# Reading a minibinder interface on Ndas_5102

Look first at a histidine. It sat on an exposed strand of our target, the bacterial UPF0336 protein Ndas_5102, where a strand and a helix of the modelled binder met. We will follow that 93-residue minibinder through a series of candidates, each made from the incumbent, the best design so far, and compared with it. All the structures came from models, and the effects on binding were predicted from those structures rather than measured.

Here is the target: MAINPDYLGREYPAPEAYEVTRGKIREFAEAVNDPNPVYTDQASARAAGHPDVVAPPTFPVILGMAGSAQAIADPDLGLDFSRVVHGDQSFRYSRPLHAGDVLSSVTRITAIRALGGNELITLETAAHDADGEHVVTATMMLVARGGEA

And here is the starting binder: GKKEKDLRFRFPFTDDDYIEEAEDEDEVDKQLDKIAKKYAKKKGLSKDERKELKKNLEKFYKILSEYDKGPLGRKLILFFLNNAPYMRNVRLQ

This is the structural model for those sequences.
């Protein structure tokens, strides 16, 4: 297996907290083509029970991508990125993200598997708010095809 | 308890899902066009719908590239965007 199995459980904390802003939420909602007013109109979001505009459900991919890039940039991991595809993406919320949230995140390698000539690596990015409470975990599974090294 | 909060996307992979490394922004644009064409073919989108998808992918790329501007980050972003059209208009319940 080209992926180093000793990296199971390795953690990569984000170097800076991430502030969720109304502007970024609007940009993201436009990019995913979701006109739901809870993403842009504070009155609509508050009527739905939120303290401010809410981020679209896939918004935490921003944190997951940045965190996974930290792990993948580690040269000793052994991932051959030239043969990688994105196999799975998931999000597990304790509560919705809203404008004003300041998130600290840590990415952890939670699985490394060999299956049918492929190598699978799972990366979980857990985000906590300023009070230390879990908000969301973004999980990415990557598949490296055909371990030819 | 908590409300239903899990959101999952599984992507079957095929030989057509590999993303070539993009060395610059012109190559990123070519890769975004390829992604839009592939999705439009699978879903039977019109030319106008494909163009709109391409514009949305460009916006998405801009958002994600603010947080990782290196060559490896660019490639990871393109891998995500290859599957992003399947995740559009998803709501958390």
């Amino acid at each position: 297996m080209a992926i180093n199995p000793d990296y199971l459980g390795r953690e990569y904390p984000a170097p800076e907290a991430y502030e969720v802003t109304r502007g970024k939420i609007r940009e993201f909602a436009e990019a995913v083509n979701d006109p739901n007013p809870v993403y842009t109109d504070q009155a609509s979001a508050r009527a739905a029970g939120h303290p401010d505009v809410v981020a679209p459900p896939t918004f935490p991919v921003i944190l997951g991508m940045a965190g996974s890039a930290q792990a993948i940039a580690d040269p000793d991991l052994g991932l051959d990125f030239s043969r990688v595809v994105h196999g799975d993406q998931s999000f597990r919320y304790s509560r919705p993200l809203h404008a004003g949230d300041v998130l600290s995140s840590v990415t952890r390698i939670t699985a490394i598997r060999a299956l049918g000539g492929n190598e699978l690596i799972t990366l979980e990015t857990a985000a906590h708010d300023a009070d230390g409470e879990h908000v969301v975990t973004a999980t990415m599974m990557l598949v490296a095809r055909g371990g030819e090294a | 308890g908590k409300k239903e909060k899990d959101l999952r996307f599984r992507f079957p992979f095929t030989d057509d899902d590999y993303i070539e490394e993009a060395e610059d922004e012109d190559e990123v644009d070519k890769q975004l066009d390829k992604i839009a064409k592939k999705y439009a073919k699978k879903k039977g989108l019109s030319k106008d719908e494909r163009k709109e998808l391409k514009k949305n992918l460009e916006k998405f790329y801009k958002i994600l590239s603010e947080y990782d501007k290196g060559p490896l980050g660019r490639k990871l972003i393109l891998f995500f965007l290859n599957n992003a059209p399947y995740m559009r208009n998803v709501r958390l319940q």

In the starting model, the binder's first strand paired with the target strand running from that histidine, H86, to Y93. The binder's second and third helices lay against a neighbouring, largely helical surface.

## 1. D17->V/N89->T

We begin with two polar residues in the binder's loops. D17 grazed target V85, while N89 brushed target V32, N33 and D34. The pair of swaps was predicted to be damaging, so the start remained the incumbent.

V17 found no steady partner, and T89 only skimmed V32. Nearby, binder F11 lost its packing against target H86 and D88. The harm may have been indirect, and we cannot assign it to either swap.

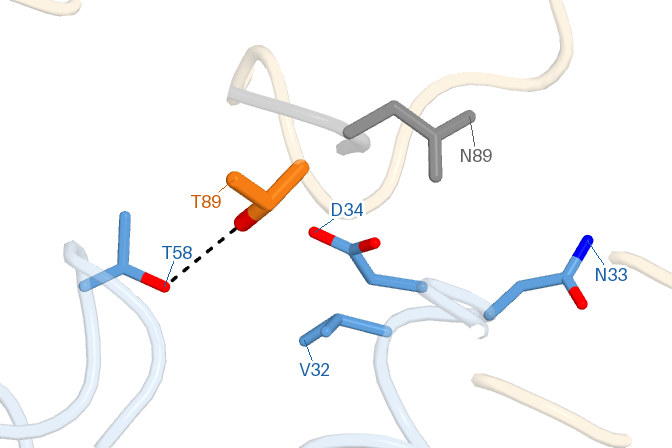
Binder swap N89->T is shown with the old side chain gray, the new one orange, and target V32, N33, D34 and T58 blue. These views use one predicted model apiece and draw its polar contacts as dashes; some don't hold up in repeat predictions, and the text doesn't count them.

## 2. L7->S/R10->L

Now move onto the binder's strand. L7 rested against target P57 and F91, with a backbone hydrogen bond to F91, and R10 made a salt bridge with target D88. The prediction for this candidate was damaging.

The binder shifted, leaving S7 without stable contacts and L10 against target L115. The backbone bond from binder K5 to target Y93 also went. Losing a hydrophobic anchor, a charge pair or both probably unsettled the strand pairing.

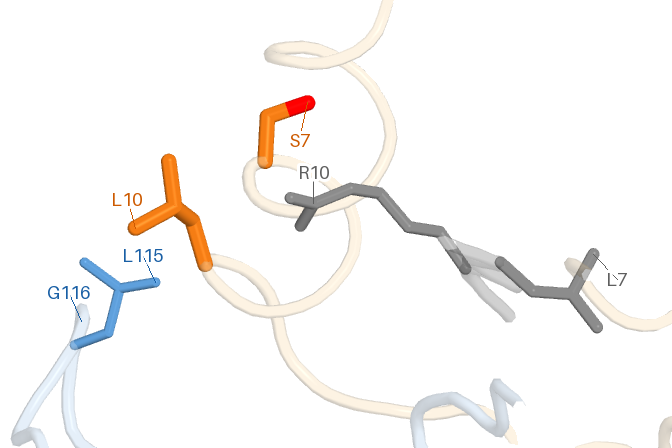
L7->S/R10->L appears with target L115 and G116, the old binder overlaid on the new pose.

## 3. F11->Q

Binder F11 lay along target H86 through Q89 and made a backbone hydrogen bond with G87. Exchanging its ring for a flexible amide was predicted to be damaging.

Q11 held no lasting contact, and binder F9 came away from target T58 and F91. Glutamine has the same backbone groups as phenylalanine, so the ring presumably helped hold those groups in position.

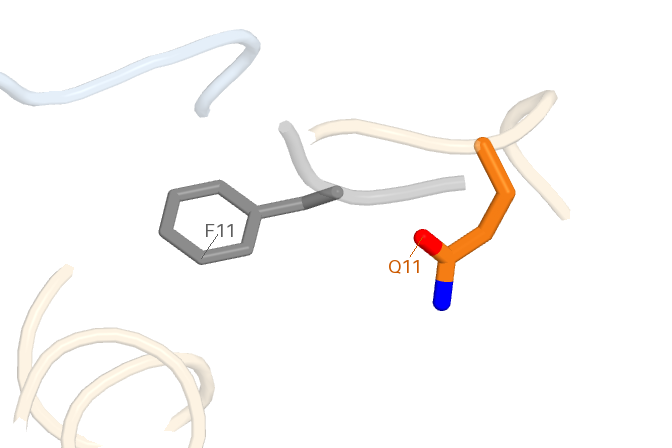
F11->Q is shown with the old binder laid onto the new pose and no target residue near enough to draw.

## 4. R91->P

Near the binder's tail, R91 made only glancing contact with target D34 and P57. Proline was predicted to be tolerated, with no real gain, and was not kept.

P91 still grazed P57, while binder L92 traded target Y93 for V54. This loop position seemed peripheral enough to accept a stiffer, uncharged residue.

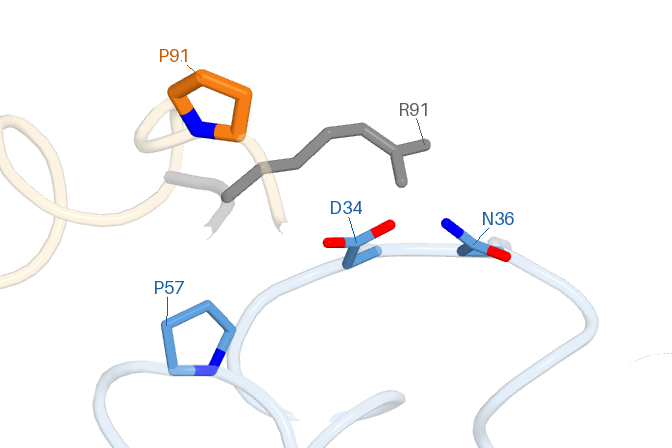
R91->P is seen beside target D34, N36 and P57.

## 5. F9->A

In the binder's strand, F9 nestled among target T58, Q89 and F91, its backbone hydrogen-bonded to Q89. Trimming it to a methyl group came out as damaging in the prediction.

A9 had no steady contact, the pose moved, and binder K5 and L7 lost their backbone bonds to the target. The likely lesson is that one large side chain can support pairing well along a strand.

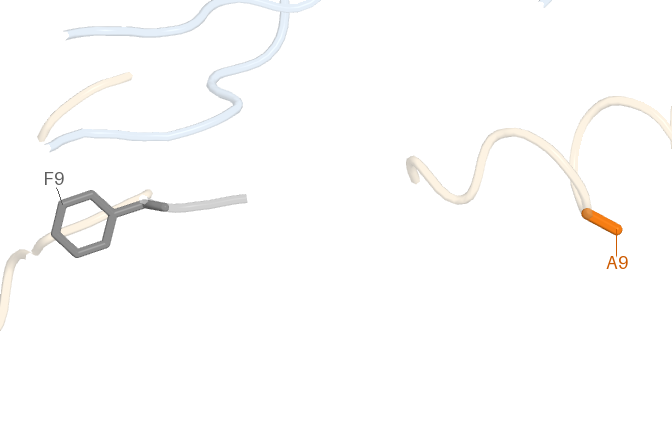
F9->A is shown with the old binder superposed on the new pose, without any target residue in drawing range.

## 6. F60->D

Turn to the binder's second helix, where F60 pressed against target F28, A31 and V32. Aspartate here was predicted to be severely damaging.

The binder could not be placed with confidence, so there were no new contacts to read. Burying a carboxylate among nonpolar side chains means stripping away its water without compensation, a plausible cause.

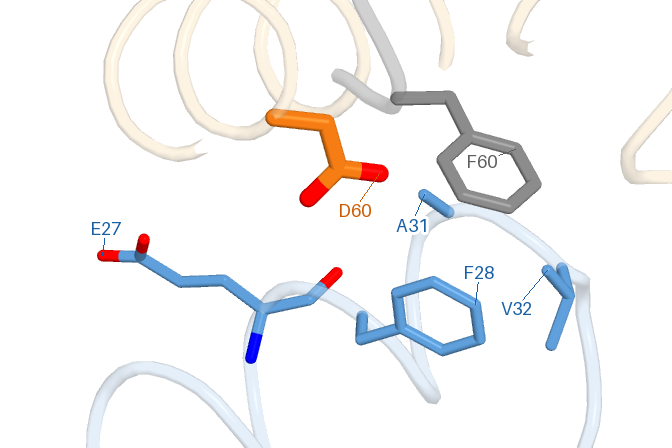
F60->D is displayed with target E27, F28, A31 and V32.

## 7. D6->E

Binder D6, on the strand, lightly touched target F91 and R92. This swap kept the charge and added one methylene. It was predicted to be advantageous, and the candidate became the incumbent.

E6 only skimmed target S90, F91 and R92, although binder E4 gained packing against target Y93. Glutamate generally suits strands better than aspartate, which may have helped, but the contacts offered no clear explanation.

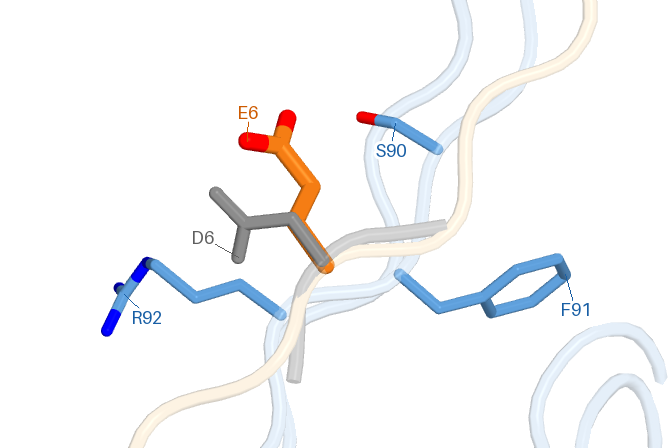
D6->E appears alongside target S90, F91 and R92.

## 8. R8->Y/K59->F

Here two positive residues became aromatic. Binder R8 had formed a salt bridge with target D88 and leaned on S90, while binder K59 lay against target E30 and A31. Together the swaps were predicted to be highly damaging.

No reliable pose emerged. Both old side chains sat near target acids, so lost charge complementarity is a reasonable guess, though the two effects cannot be separated.

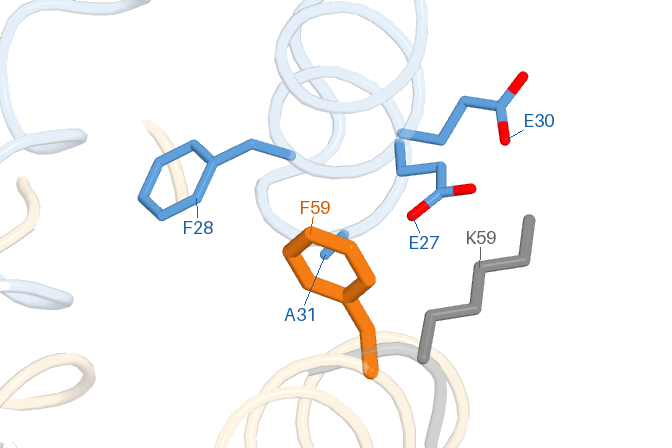
K59->F is drawn with target E27, F28, E30 and A31, the variant laid onto the earlier design's pose.

## 9. F9->S/L92->Y

Binder F9 still contacted target T58, Q89 and F91, and L92 in the binder's tail covered target P57 and Y93. The prediction marked this combination as severely damaging.

The binder moved, S9 lost steady contact, and Y92 merely brushed the leucine's former partners. Binder E4 also let go of target R92 and Y93. As with alanine, position 9 probably lacked the bulk to anchor the strand, and the tyrosine may have added to the cost.

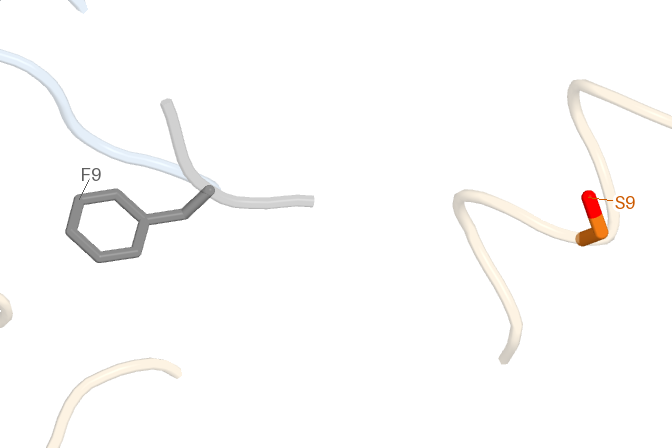
F9->S is shown with the old binder overlaid on the new pose and no target residue close enough to include.

## 10. F79->I

On the binder's third helix, F79 reached target F81, V84, V85, H86 and L142. The smaller, branched isoleucine was predicted to be advantageous, and it joined E6 in the incumbent.

I79 kept all those partners except L142, which binder L76 picked up along with target S68 and I72. Less bulk at position 79 may have let the helix settle more snugly.

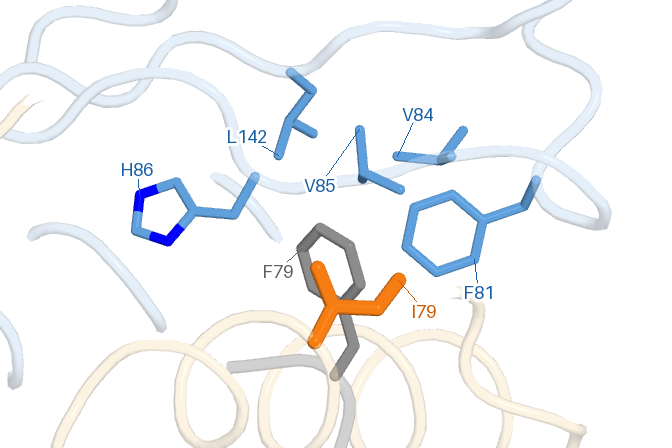
F79->I is seen among target F81, V84, V85, H86 and L142.

## 11. F11->Y/K69->I

Binder F11 lay over target H86, G87 and D88, whereas K69, in a binder loop, had no regular partner. This candidate was predicted to be damaging.

Y11 kept the backbone bond to G87 but lost D88, and I69 reached target A69. Perhaps the added hydroxyl fitted poorly, or the loop preferred lysine. The contacts did not settle the matter.

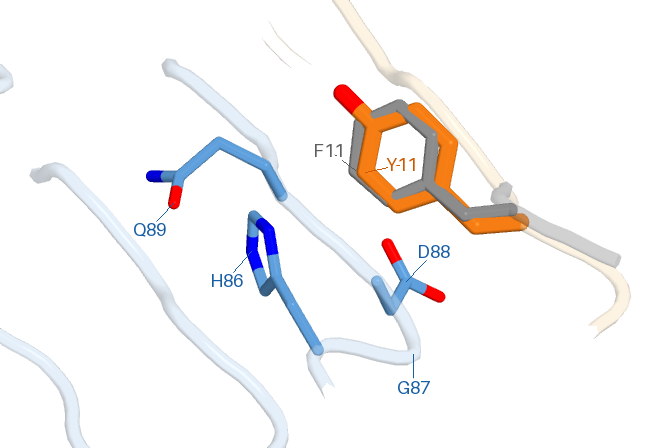
F11->Y appears against target H86, G87, D88 and Q89.

## 12. E4->Y/K75->V

Binder E4 touched target R92 and Y93, forming a salt bridge with the arginine. Binder K75 lay against target F81 and hydrogen-bonded to its backbone. Replacing both was strongly damaging, according to the prediction.

Y4 spread across target R92, Y93, S94 and H134, and V75 met target F81 and H86. Notice, though, that the salt bridge and the hydrogen bond were gone. Broader packing apparently could not repay the loss of one or both.

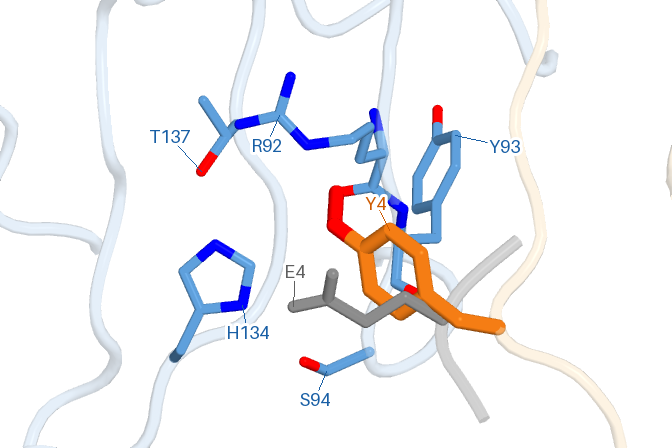
E4->Y is displayed with target R92, Y93, S94, H134 and T137.

## 13. F9->H

In the incumbent, binder F9 rested on target T58 and bonded to the backbone of Q89. Histidine, a smaller and more polar ring, was predicted to be damaging.

H9 preserved the backbone bond but lost the packing against T58. Taken with alanine and serine, this suggested that the position needed hydrophobic character as well as size.

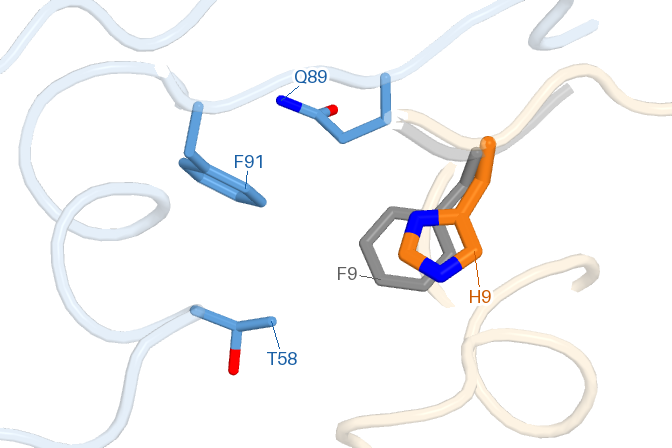
F9->H is shown near target T58, Q89 and F91.

## 14. Y18->W

The binder's Y18, in a loop, sat against target R83, V85 and R145, with a hydrogen bond to R145. Tryptophan was predicted to be tolerated, essentially neutral, and the incumbent stayed.

W18 kept the same neighbours without the hydrogen bond. An aromatic face probably mattered more here than the hydroxyl did.

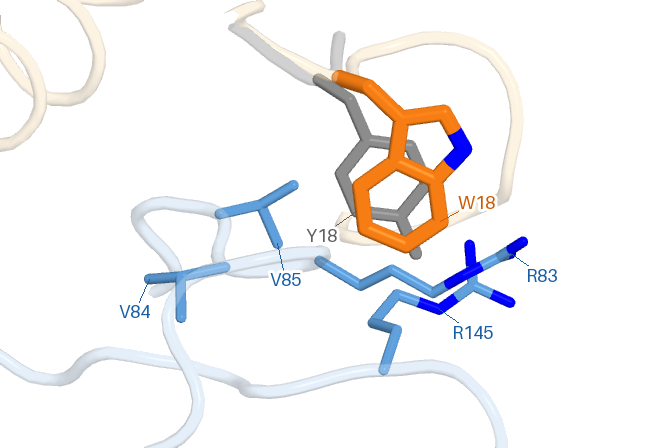
Binder swap Y18->W appears with target R83, V84, V85 and R145.

## 15. R91->D

By now binder R91 formed a salt bridge with target D34. Reversing its charge was predicted to be tolerated, making little difference, and the swap was not carried forward.

D91 made no persistent contact. As the proline had suggested, this position seemed to contribute little, perhaps because water competes well for charges at an interface's rim.

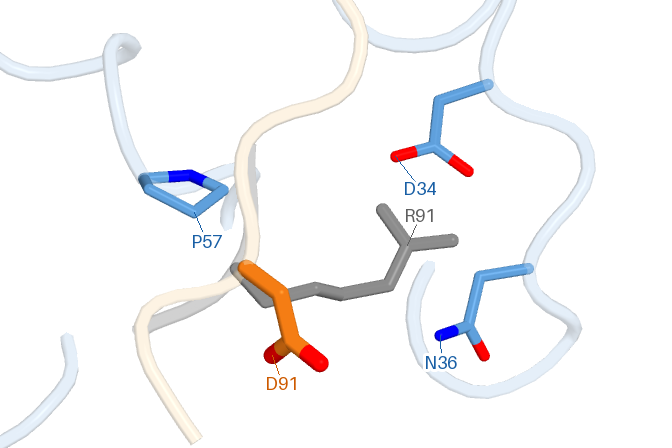
R91->D is drawn beside target D34, N36 and P57.

## 16. F60->M/D68->V

Binder F60 contacted target F28, A31, V32 and V61, while D68, in the loop after the binder's second helix, had no steady partner. The prediction was advantageous, and both swaps entered the incumbent.

M60 retained F28 and A31, keeping that contact nonpolar where aspartate had not. V68 added packing against target M65 and A69. Elsewhere, binder D15 gained a salt bridge to target R83, and binder Y67 a hydrogen bond to target Y18. Wider hydrophobic coverage may explain the gain, but neither swap was tested alone.

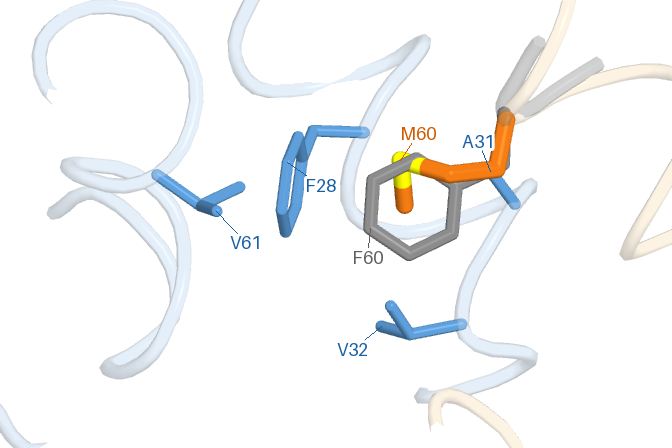
F60->M is seen with target F28, A31, V32 and V61.

## 17. I63->R

Binder I63, on the second helix, fitted against target E27, F28 and I62. Arginine was predicted to be damaging, and the incumbent held.

R63 formed a salt bridge with E27 but gave up F28 and I62. Binder E66 also lost its bridge to target K24, and binder Y67 its bond to target Y18. The new charge pair was apparently worth less than what it displaced.

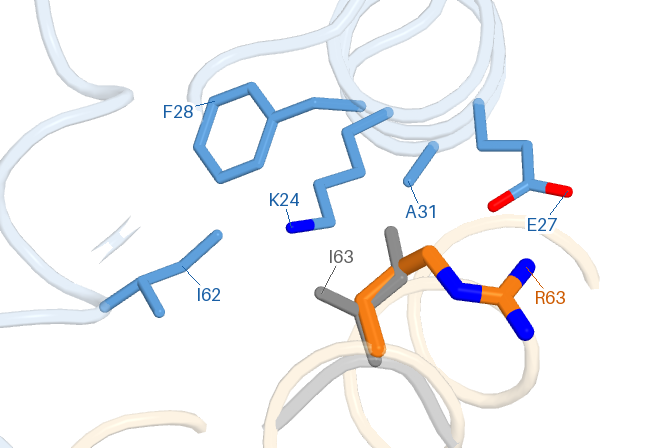
I63->R is shown among target K24, E27, F28, A31 and I62.

## What the predictions favored

The best design was candidate 16, carrying D6->E/F60->M/D68->V/F79->I. It was predicted to be far better than the start, and its interface was modelled with confidence.

Here is its sequence: GKKEKELRFRFPFTDDDYIEEAEDEDEVDKQLDKIAKKYAKKKGLSKDERKELKKNLEKMYKILSEYVKGPLGRKLILIFLNNAPYMRNVRLQ

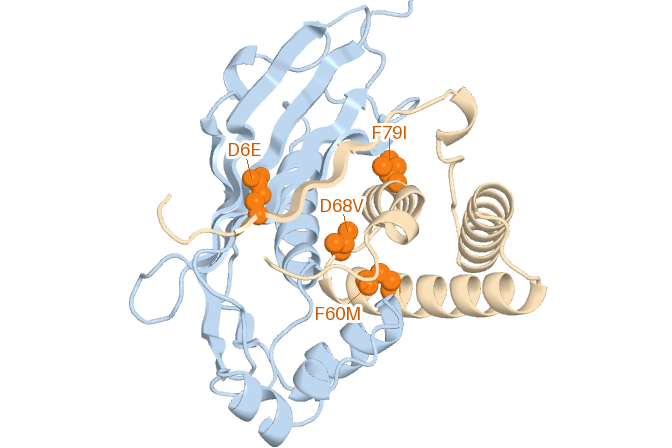
The whole final complex is shown with the target pale blue, the binder pale orange and side chains that differ from the start as orange spheres.

So what did this target want? First, the predictions favored a binder strand paired with target G87 through Y93, with leucine at binder position 7 and phenylalanines at 9 and 11. Glutamate was preferred to aspartate at 6.

Second, they favored nonpolar side chains at binder positions 60, 63 and 68, covering target F28, A31, I62, M65 and A69. On the binder's third helix, flanked by L76 and F80, isoleucine at 79 suited the surface around target H86 better than phenylalanine.

Third, they favored keeping binder E4, R8 and K75 opposite target R92, D88 and the F81 backbone, although that evidence came from paired swaps. Binder position 18 accepted another aromatic, and 91 was permissive. The things to avoid were small or polar replacements for the strand's anchors, and charges on the helix's hydrophobic face, even with a salt bridge within reach.